# Mutating a minibinder against an archaeal peptidase domain

The target is a peptidase A2 domain-containing protein from unclassified Candidatus Altiarchaeales, possibly just one domain of it.

Target sequence: MSEAKMEFDYIDNVPIIRATVTNKDKEMSIYFFVDSGADITMIPISAAKRLGFTKWDNKLLFAEGVGGGKIPYFIRKVNISVGNKKFESEIACALSDDVPFLFGRKSFNGTICFNEKRKKIIFNE

Starting 65-residue binder: SPKIDAGVREAFKFFSIQNLRDMLADLYKMEAKYIAMGGKAAKALADVQRWIKHGEEELARKLAQ

Structure prediction before any mutation:
């Protein structure tokens, strides 16, 4: 059942996938917007805290925010389950709740295809 | 944003002295970049300058202990 190809229907005509994100004994079911413009998967601070990330470590990084400001974040490793596949990924935990849940390119080592005619997102390793 | 600034100040409290020095070095480089870019980077520059001030205050506090 671990096929190289996964297909997901759009949700409400938008490329959103449902994923389970796990850190140790904490997990969340999250609807991510699949954003080809995003390098790294991003979650808001409230979600990061629910996953047990409460110790801020030695490095903040910065993403471009709406209006040209900067959004500070820290990187954490999580396990992500999408369909029948499970993989480890680094994610950006933003120091803000004013960010969307974005699934970024670096979380999947393969191709991501947006088929607007079929309203499907296709992941191929 | 006041909520983001509060989060940054809280994060710096967890940094070691050396990590805070390293973070400030990165912020100084960002500041120089945004000064050179001029008005298009004004909001980014303002954010970075506030965070530099927060980091310097926290570093001084840590060094005084």
């Amino acid at each position: 059942m671990s096929e190289a190809k996964m297909e997901f229907d759009y949700i409400d005509n938008v490329p959103i996938i449902r994923a389970t994100v796990t850190n140790k004994d904490k997990e969340m079911s999250i609807y991510f917007f699949v954003d080809s413009g995003a390098d790294i998967t991003m979650i808001p601070i409230s979600a990061a805290k629910r996953l047990g990330f409460t110790k801020w470590d030695n490095k903040l990084l910065f993403a471009e925010g709406v209006g040209g400001g900067k959004i500070p974040y820290f990187i954490r490793k999580v396990n992500i389950s999408v369909g029948n596949k499970k993989f480890e990924s680094e994610i950006a935990c933003a120091l803000s709740d004013d960010v969307p849940f974005l699934f970024g390119r670096k979380s999947f080592n393969g191709t991501i295809c947006f088929n607007e005619k079929r309203k499907k997102i296709i992941f191929n390793e | 944003s006041p909520k983001i600034d509060a989060g940054v100040r809280e994060a710096f409290k967890f940094f070691s002295i050396q990590n805070l020095r390293d973070m400030l070095a990165d912020l100084y480089k960002m500041e120089a970049k945004y000064i050179a870019m001029g008005g298009k980077a004004a909001k980014a520059l303002a954010d970075v300058q506030r965070w530099i001030k927060h980091g310097e205050e926290e570093l001084a506090r840590k060094l005084a202990q």

The target's site combines a loop (W56 to L60), strand residues (F62, K70, P72, F74) and nearby I45, L95 and S96. The binder faces it with three helices. All structures and outcomes here are computed predictions, not laboratory measurements.

## W51V

Q: What follows when valine replaces the binder's W51?

A: The variant ranks far lower than the start. W51 lies against target F62, K70 and P72, whereas the valine variant has no reliable placement. Valine is probably too small to span those residues.

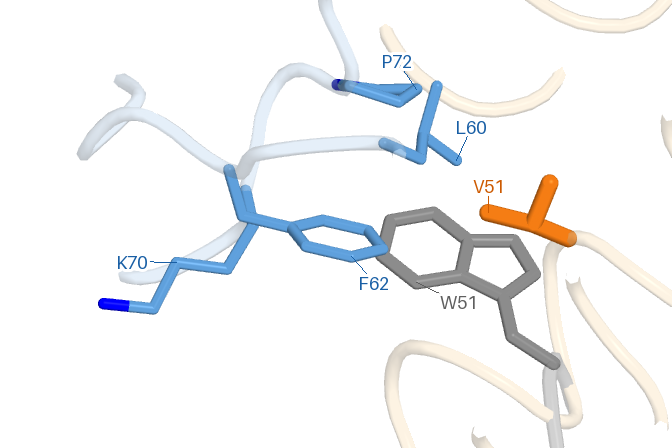
W51V near target L60, F62, K70 and P72, with the old side chain gray, the new orange and target residues blue. Only one of the repeated predictions is pictured each time, with dashes for its possible hydrogen bonds; the text counts only contacts that most of the models share.

## A11K

Q: How does lysine fare at binder position 11, in helix 1?

A: It ranks far lower. A11 rests on target W56, and with lysine the binding mode becomes uncertain. A charge may suit this largely nonpolar spot poorly.

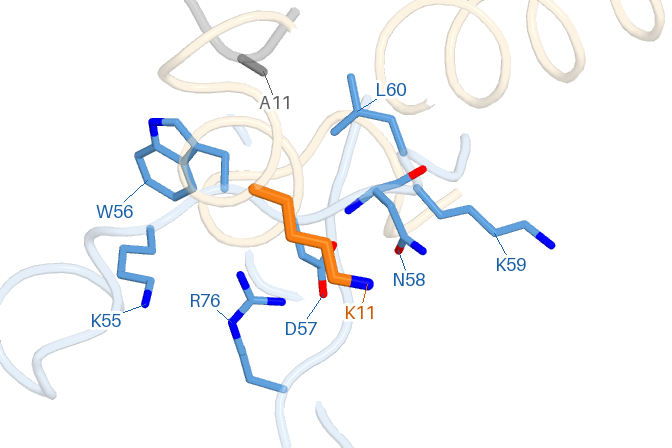
A11K, overlaid on the earlier pose, near target W56 and L60.

## N19E/A42E/K43E

Q: What do three glutamates across helices 2 and 3 do?

A: The design ranks far lower. Originally N19 grazes target N58, K43 meets target G69, and A42 has no lasting contact. No dependable complex is predicted afterward, and no single mutation can be blamed.

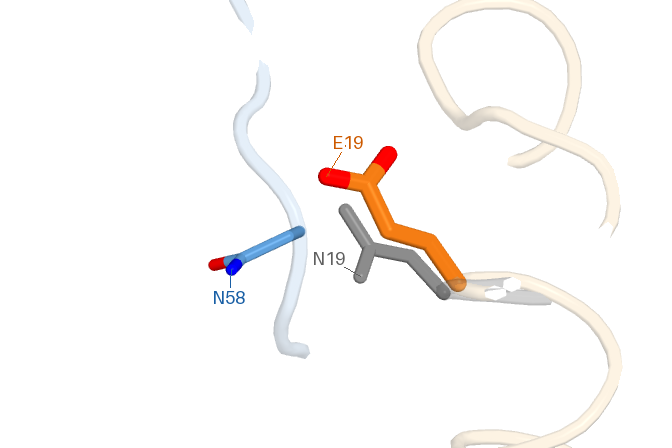
N19E, overlaid on the earlier pose, beside target N58.

## F12M/A44P/D47Q

Q: What if one mutation in helix 1 accompanies two in helix 3?

A: This variant ranks far lower, with no settled pose. Beforehand, F12 brushes target L60, A44 touches target K70, and D47 hydrogen-bonds to K70's backbone. Proline may distort helix 3, though its effect is not isolated.

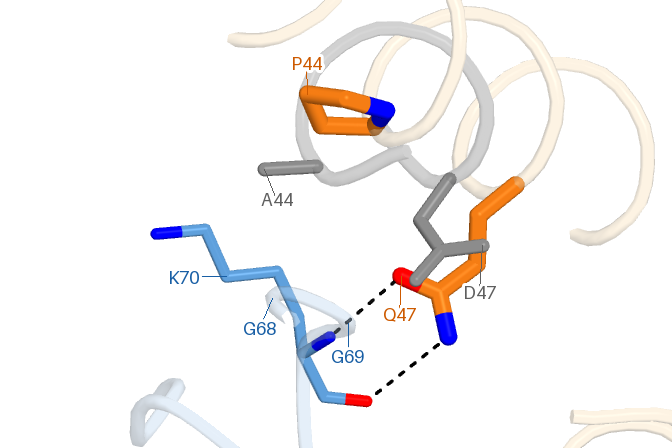
D47Q and A44P near target G68, G69 and K70.

## A11S

Q: What does adding a hydroxyl to the binder's A11 do?

A: Serine ranks far lower, and the pose resting A11 on target W56 is no longer confidently predicted. Since the size changes little, polarity or weaker helix formation may be responsible.

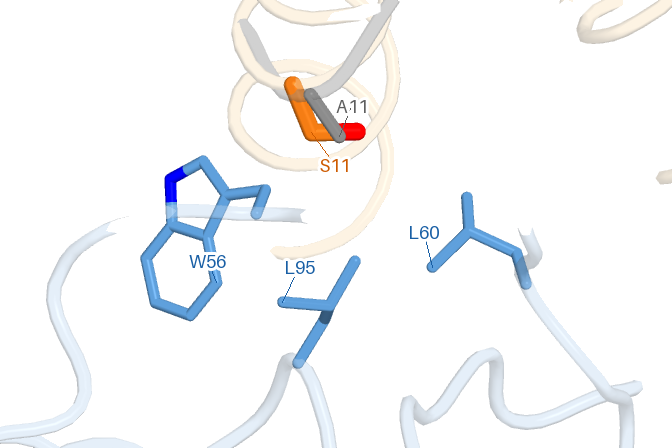
A11S, overlaid on the earlier pose, near target W56, L60 and L95.

## I4S/F12R/F15Y

Q: How does the binder fare with three more polar side chains?

A: It ranks far lower and cannot be placed reliably. In the start, I4 meets target P72 and S96, F12 skims L60, and F15 lies along D57, N58 and K59. Reduced nonpolar contact is a plausible shared cause.

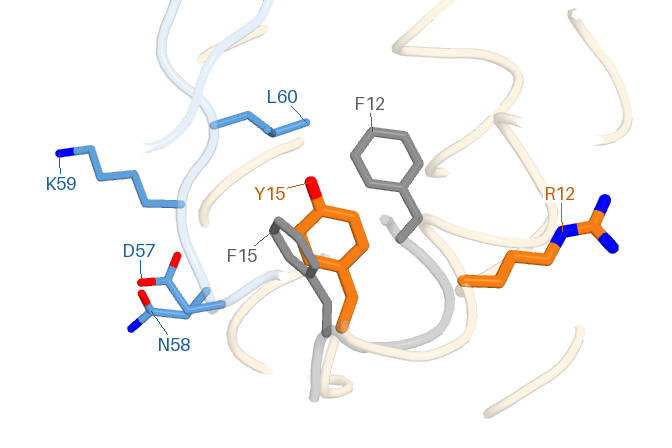
F15Y and F12R, overlaid on the earlier pose, near target D57 to L60.

## I4K/A11D/F15L

Q: What about two charges in helix 1 and a smaller loop residue?

A: Together they rank far lower, leaving the pose uncertain. The charges replace nonpolar residues facing target P72 and W56, while leucine removes the ring beside D57 to K59. Any of these could contribute.

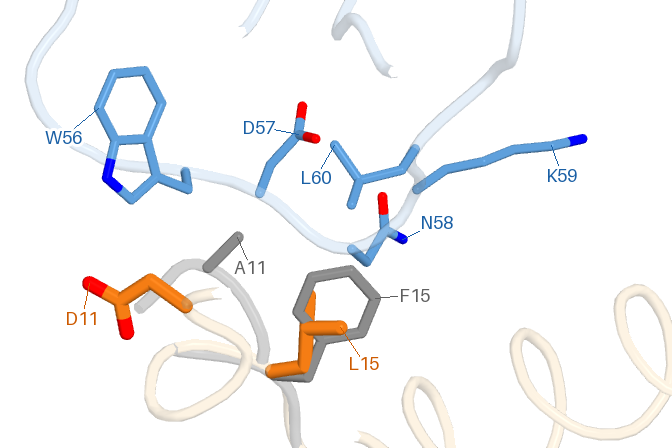
F15L and A11D, overlaid on the earlier pose, near target W56 to L60.

## H54L

Q: What happens with leucine at binder position 54, in helix 3?

A: The variant ranks higher and becomes the best design so far. Neither side chain steadily touches the target, so contacts do not explain the gain. Leucine may stabilize the helix.

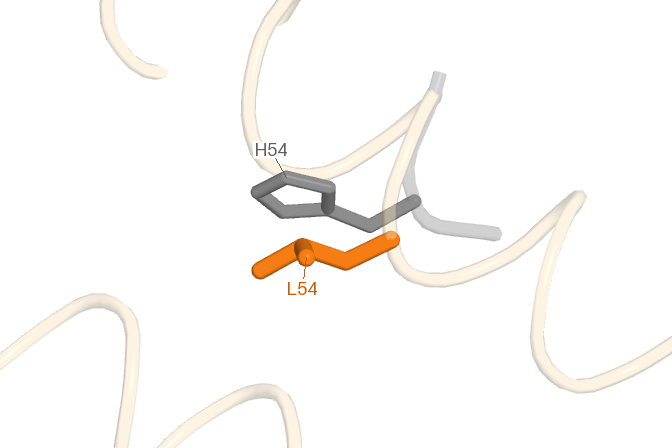
H54L, with no target residue close enough to draw.

## G7L

Q: With H54L in place, what does leucine do at binder position 7?

A: It ranks far higher and is carried forward. Glycine only grazes target L95, but leucine nestles against I45, W56 and L95, and the binder's F12 settles onto L60. Leucine likely fills an empty hydrophobic patch and steadies helix 1.

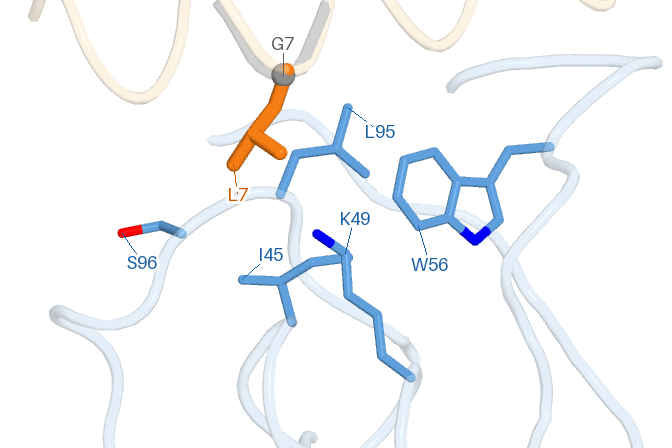
G7L near target I45, W56 and L95.

## F12Y/L27I/Y34I

Q: How do these three compare with the best design so far?

A: They rank far lower. Y12 only brushes target L60, while I27 keeps the contact with F62. I34 loses tyrosine's hydrogen bond to target K70 and most of its contact there. The losses at 12 and 34 are plausible causes, neither tested alone.

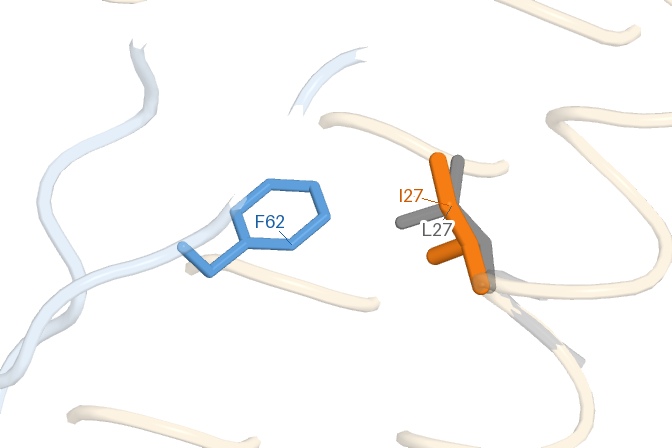
L27I beside target F62.

## N19L/M23Q/Y28R

Q: What comes of three mutations in the binder's helix 2?

A: The variant ranks higher, and all three are kept. L19 trades a hydrogen bond to target D57's backbone for contact along D57, N58 and K59. Q23 gives up methionine's contacts with K59 and F62 but stays against L60 and hydrogen-bonds to its backbone. Position 28 has no steady contact either way.

Elsewhere, the binder's V8 gains target L60, while F14 loses D57 and F15 loses K59. The new fit along the loop may help, but credit belongs to the set.

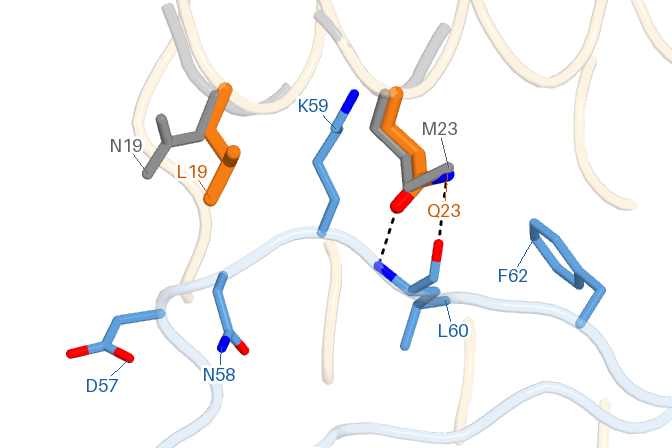
M23Q and N19L along target D57 to L60 and F62.

## A11F

Q: How does an aromatic ring fare at binder position 11?

A: It ranks about the same and is not kept. Alanine now touches target W56 and F74. Phenylalanine adds L60 and L95, but the binder's V8 loses L60, perhaps offsetting the gain. In this design, a large nonpolar group evidently fits.

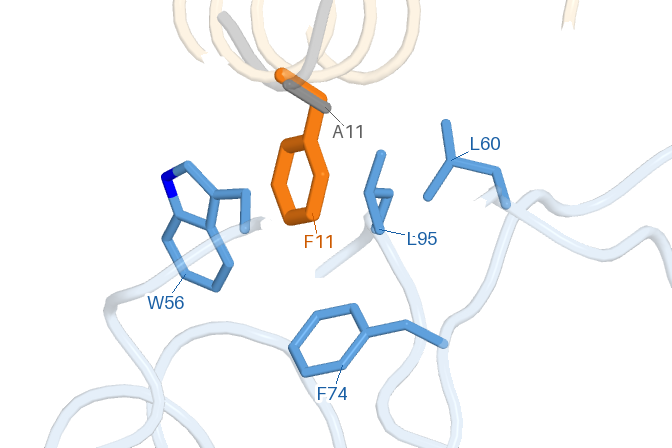
A11F among target W56, L60, F74 and L95.

## L27P

Q: What does proline do in place of the binder's L27?

A: The design ranks far lower. L27 lies against target F62, and with proline no trustworthy pose emerges. Lacking a backbone hydrogen-bond donor, proline probably disrupts helix 2.

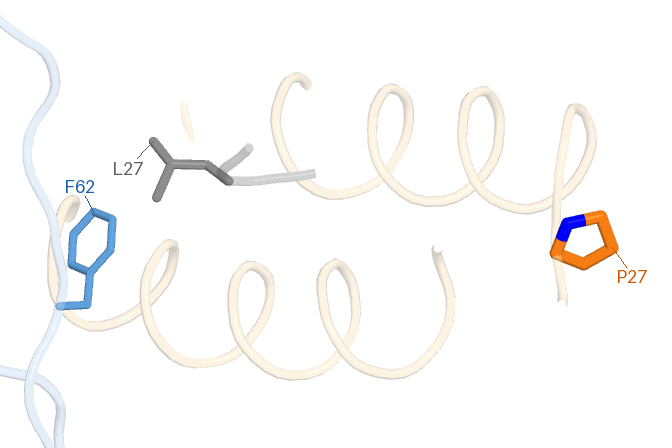
L27P, overlaid on the earlier pose, beside target F62.

## D26N

Q: What if the binder's D26 loses its charge?

A: The ranking is about level, and D26 stays. Its salt bridge with target K59 gives way to faint contacts with L60 and F62, and the binder's V8 loses L60. The bridge appears dispensable.

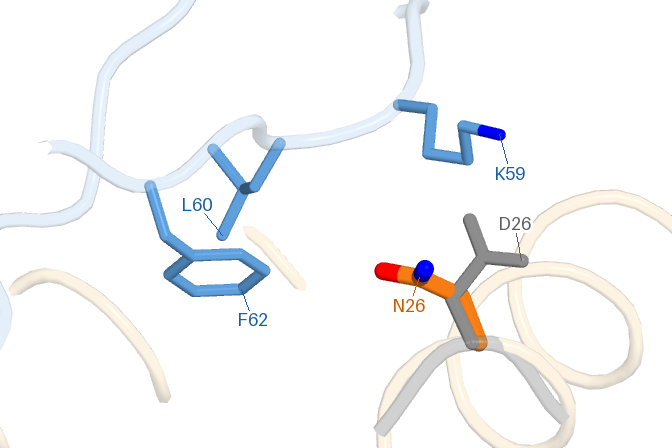
D26N near target K59, L60 and F62.

## I4N/A11H/D26S

Q: How do asparagine, histidine and serine fare at these interface positions?

A: The combination ranks lower. N4 only skims target P72, S96 and their neighbors, and S26 loses the K59 bridge. H11 reaches W56, L60, F74 and L95, while the binder's K3 gains a salt bridge to target D98. Since D26N is tolerated, the polar replacements at 4 and 11 seem likelier causes.

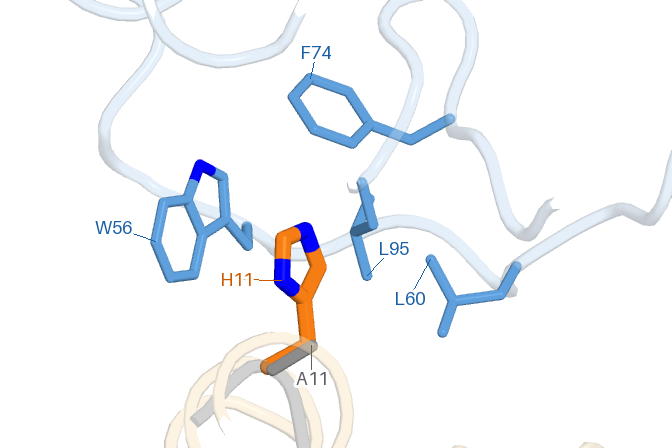
A11H among target W56, L60, F74 and L95.

## A11E/F12L/K43N

Q: What results from two mutations in helix 1 and one in helix 3?

A: This variant ranks lower. E11 hydrogen-bonds to target W56 but loses F74, and L12 drops a faint contact with L60. N43 turns a light touch on G67 to G69 into a hydrogen bond with G67's backbone. The binder's L7 loses I45, and F15 swaps N58 for K59. The new hydrogen bonds may not repay the lost nonpolar contact.

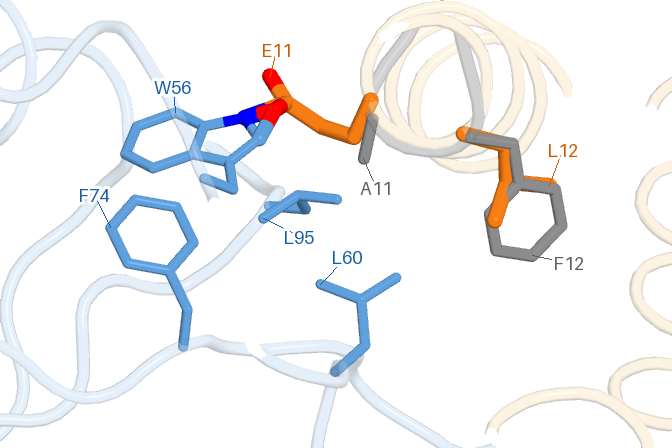
A11E and F12L near target W56, L60, F74 and L95.

## What the target wants

The best design overall carries G7L/N19L/M23Q/Y28R/H54L. It ranks far higher than the start and has a confidently predicted interface.

Final sequence: SPKIDALVREAFKFFSIQLLRDQLADLRKMEAKYIAMGGKAAKALADVQRWIKLGEEELARKLAQ

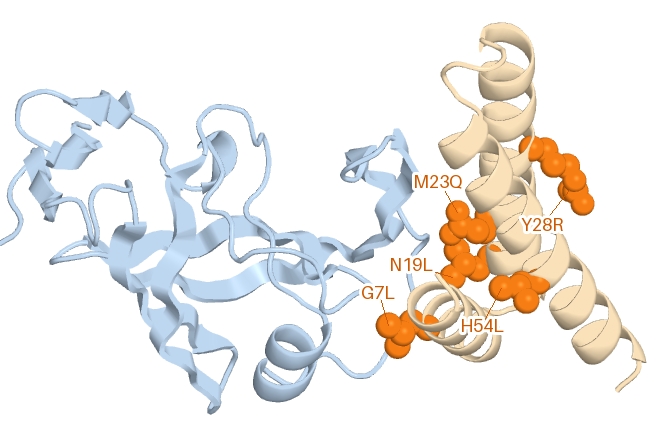
The final complex, with the target pale blue, the binder pale orange and mutated side chains as orange spheres.

The predictions favor a mostly hydrophobic interface. The clearest single-mutation evidence supports leucine at binder position 7, against target I45 and L95, and a large aromatic at 51, across F62, K70 and P72. Position 11, facing target W56, favors a nonpolar side chain, either alanine or phenylalanine.

With less direct support, they favor nonpolar I4 and V8 against target P72, aromatic F14 and F15 against W56, and L27 and M30 against F62. The binder's L19 and Q23 fit the target's loop, while Y34 and D47 hydrogen-bond to target K70. Leucine is favored at 54 despite making no steady contact, and the charge at 26 seems optional.

The predictions disfavor shrinking W51, placing polar or charged residues at 11 and probably 4, and putting proline within the binding helices.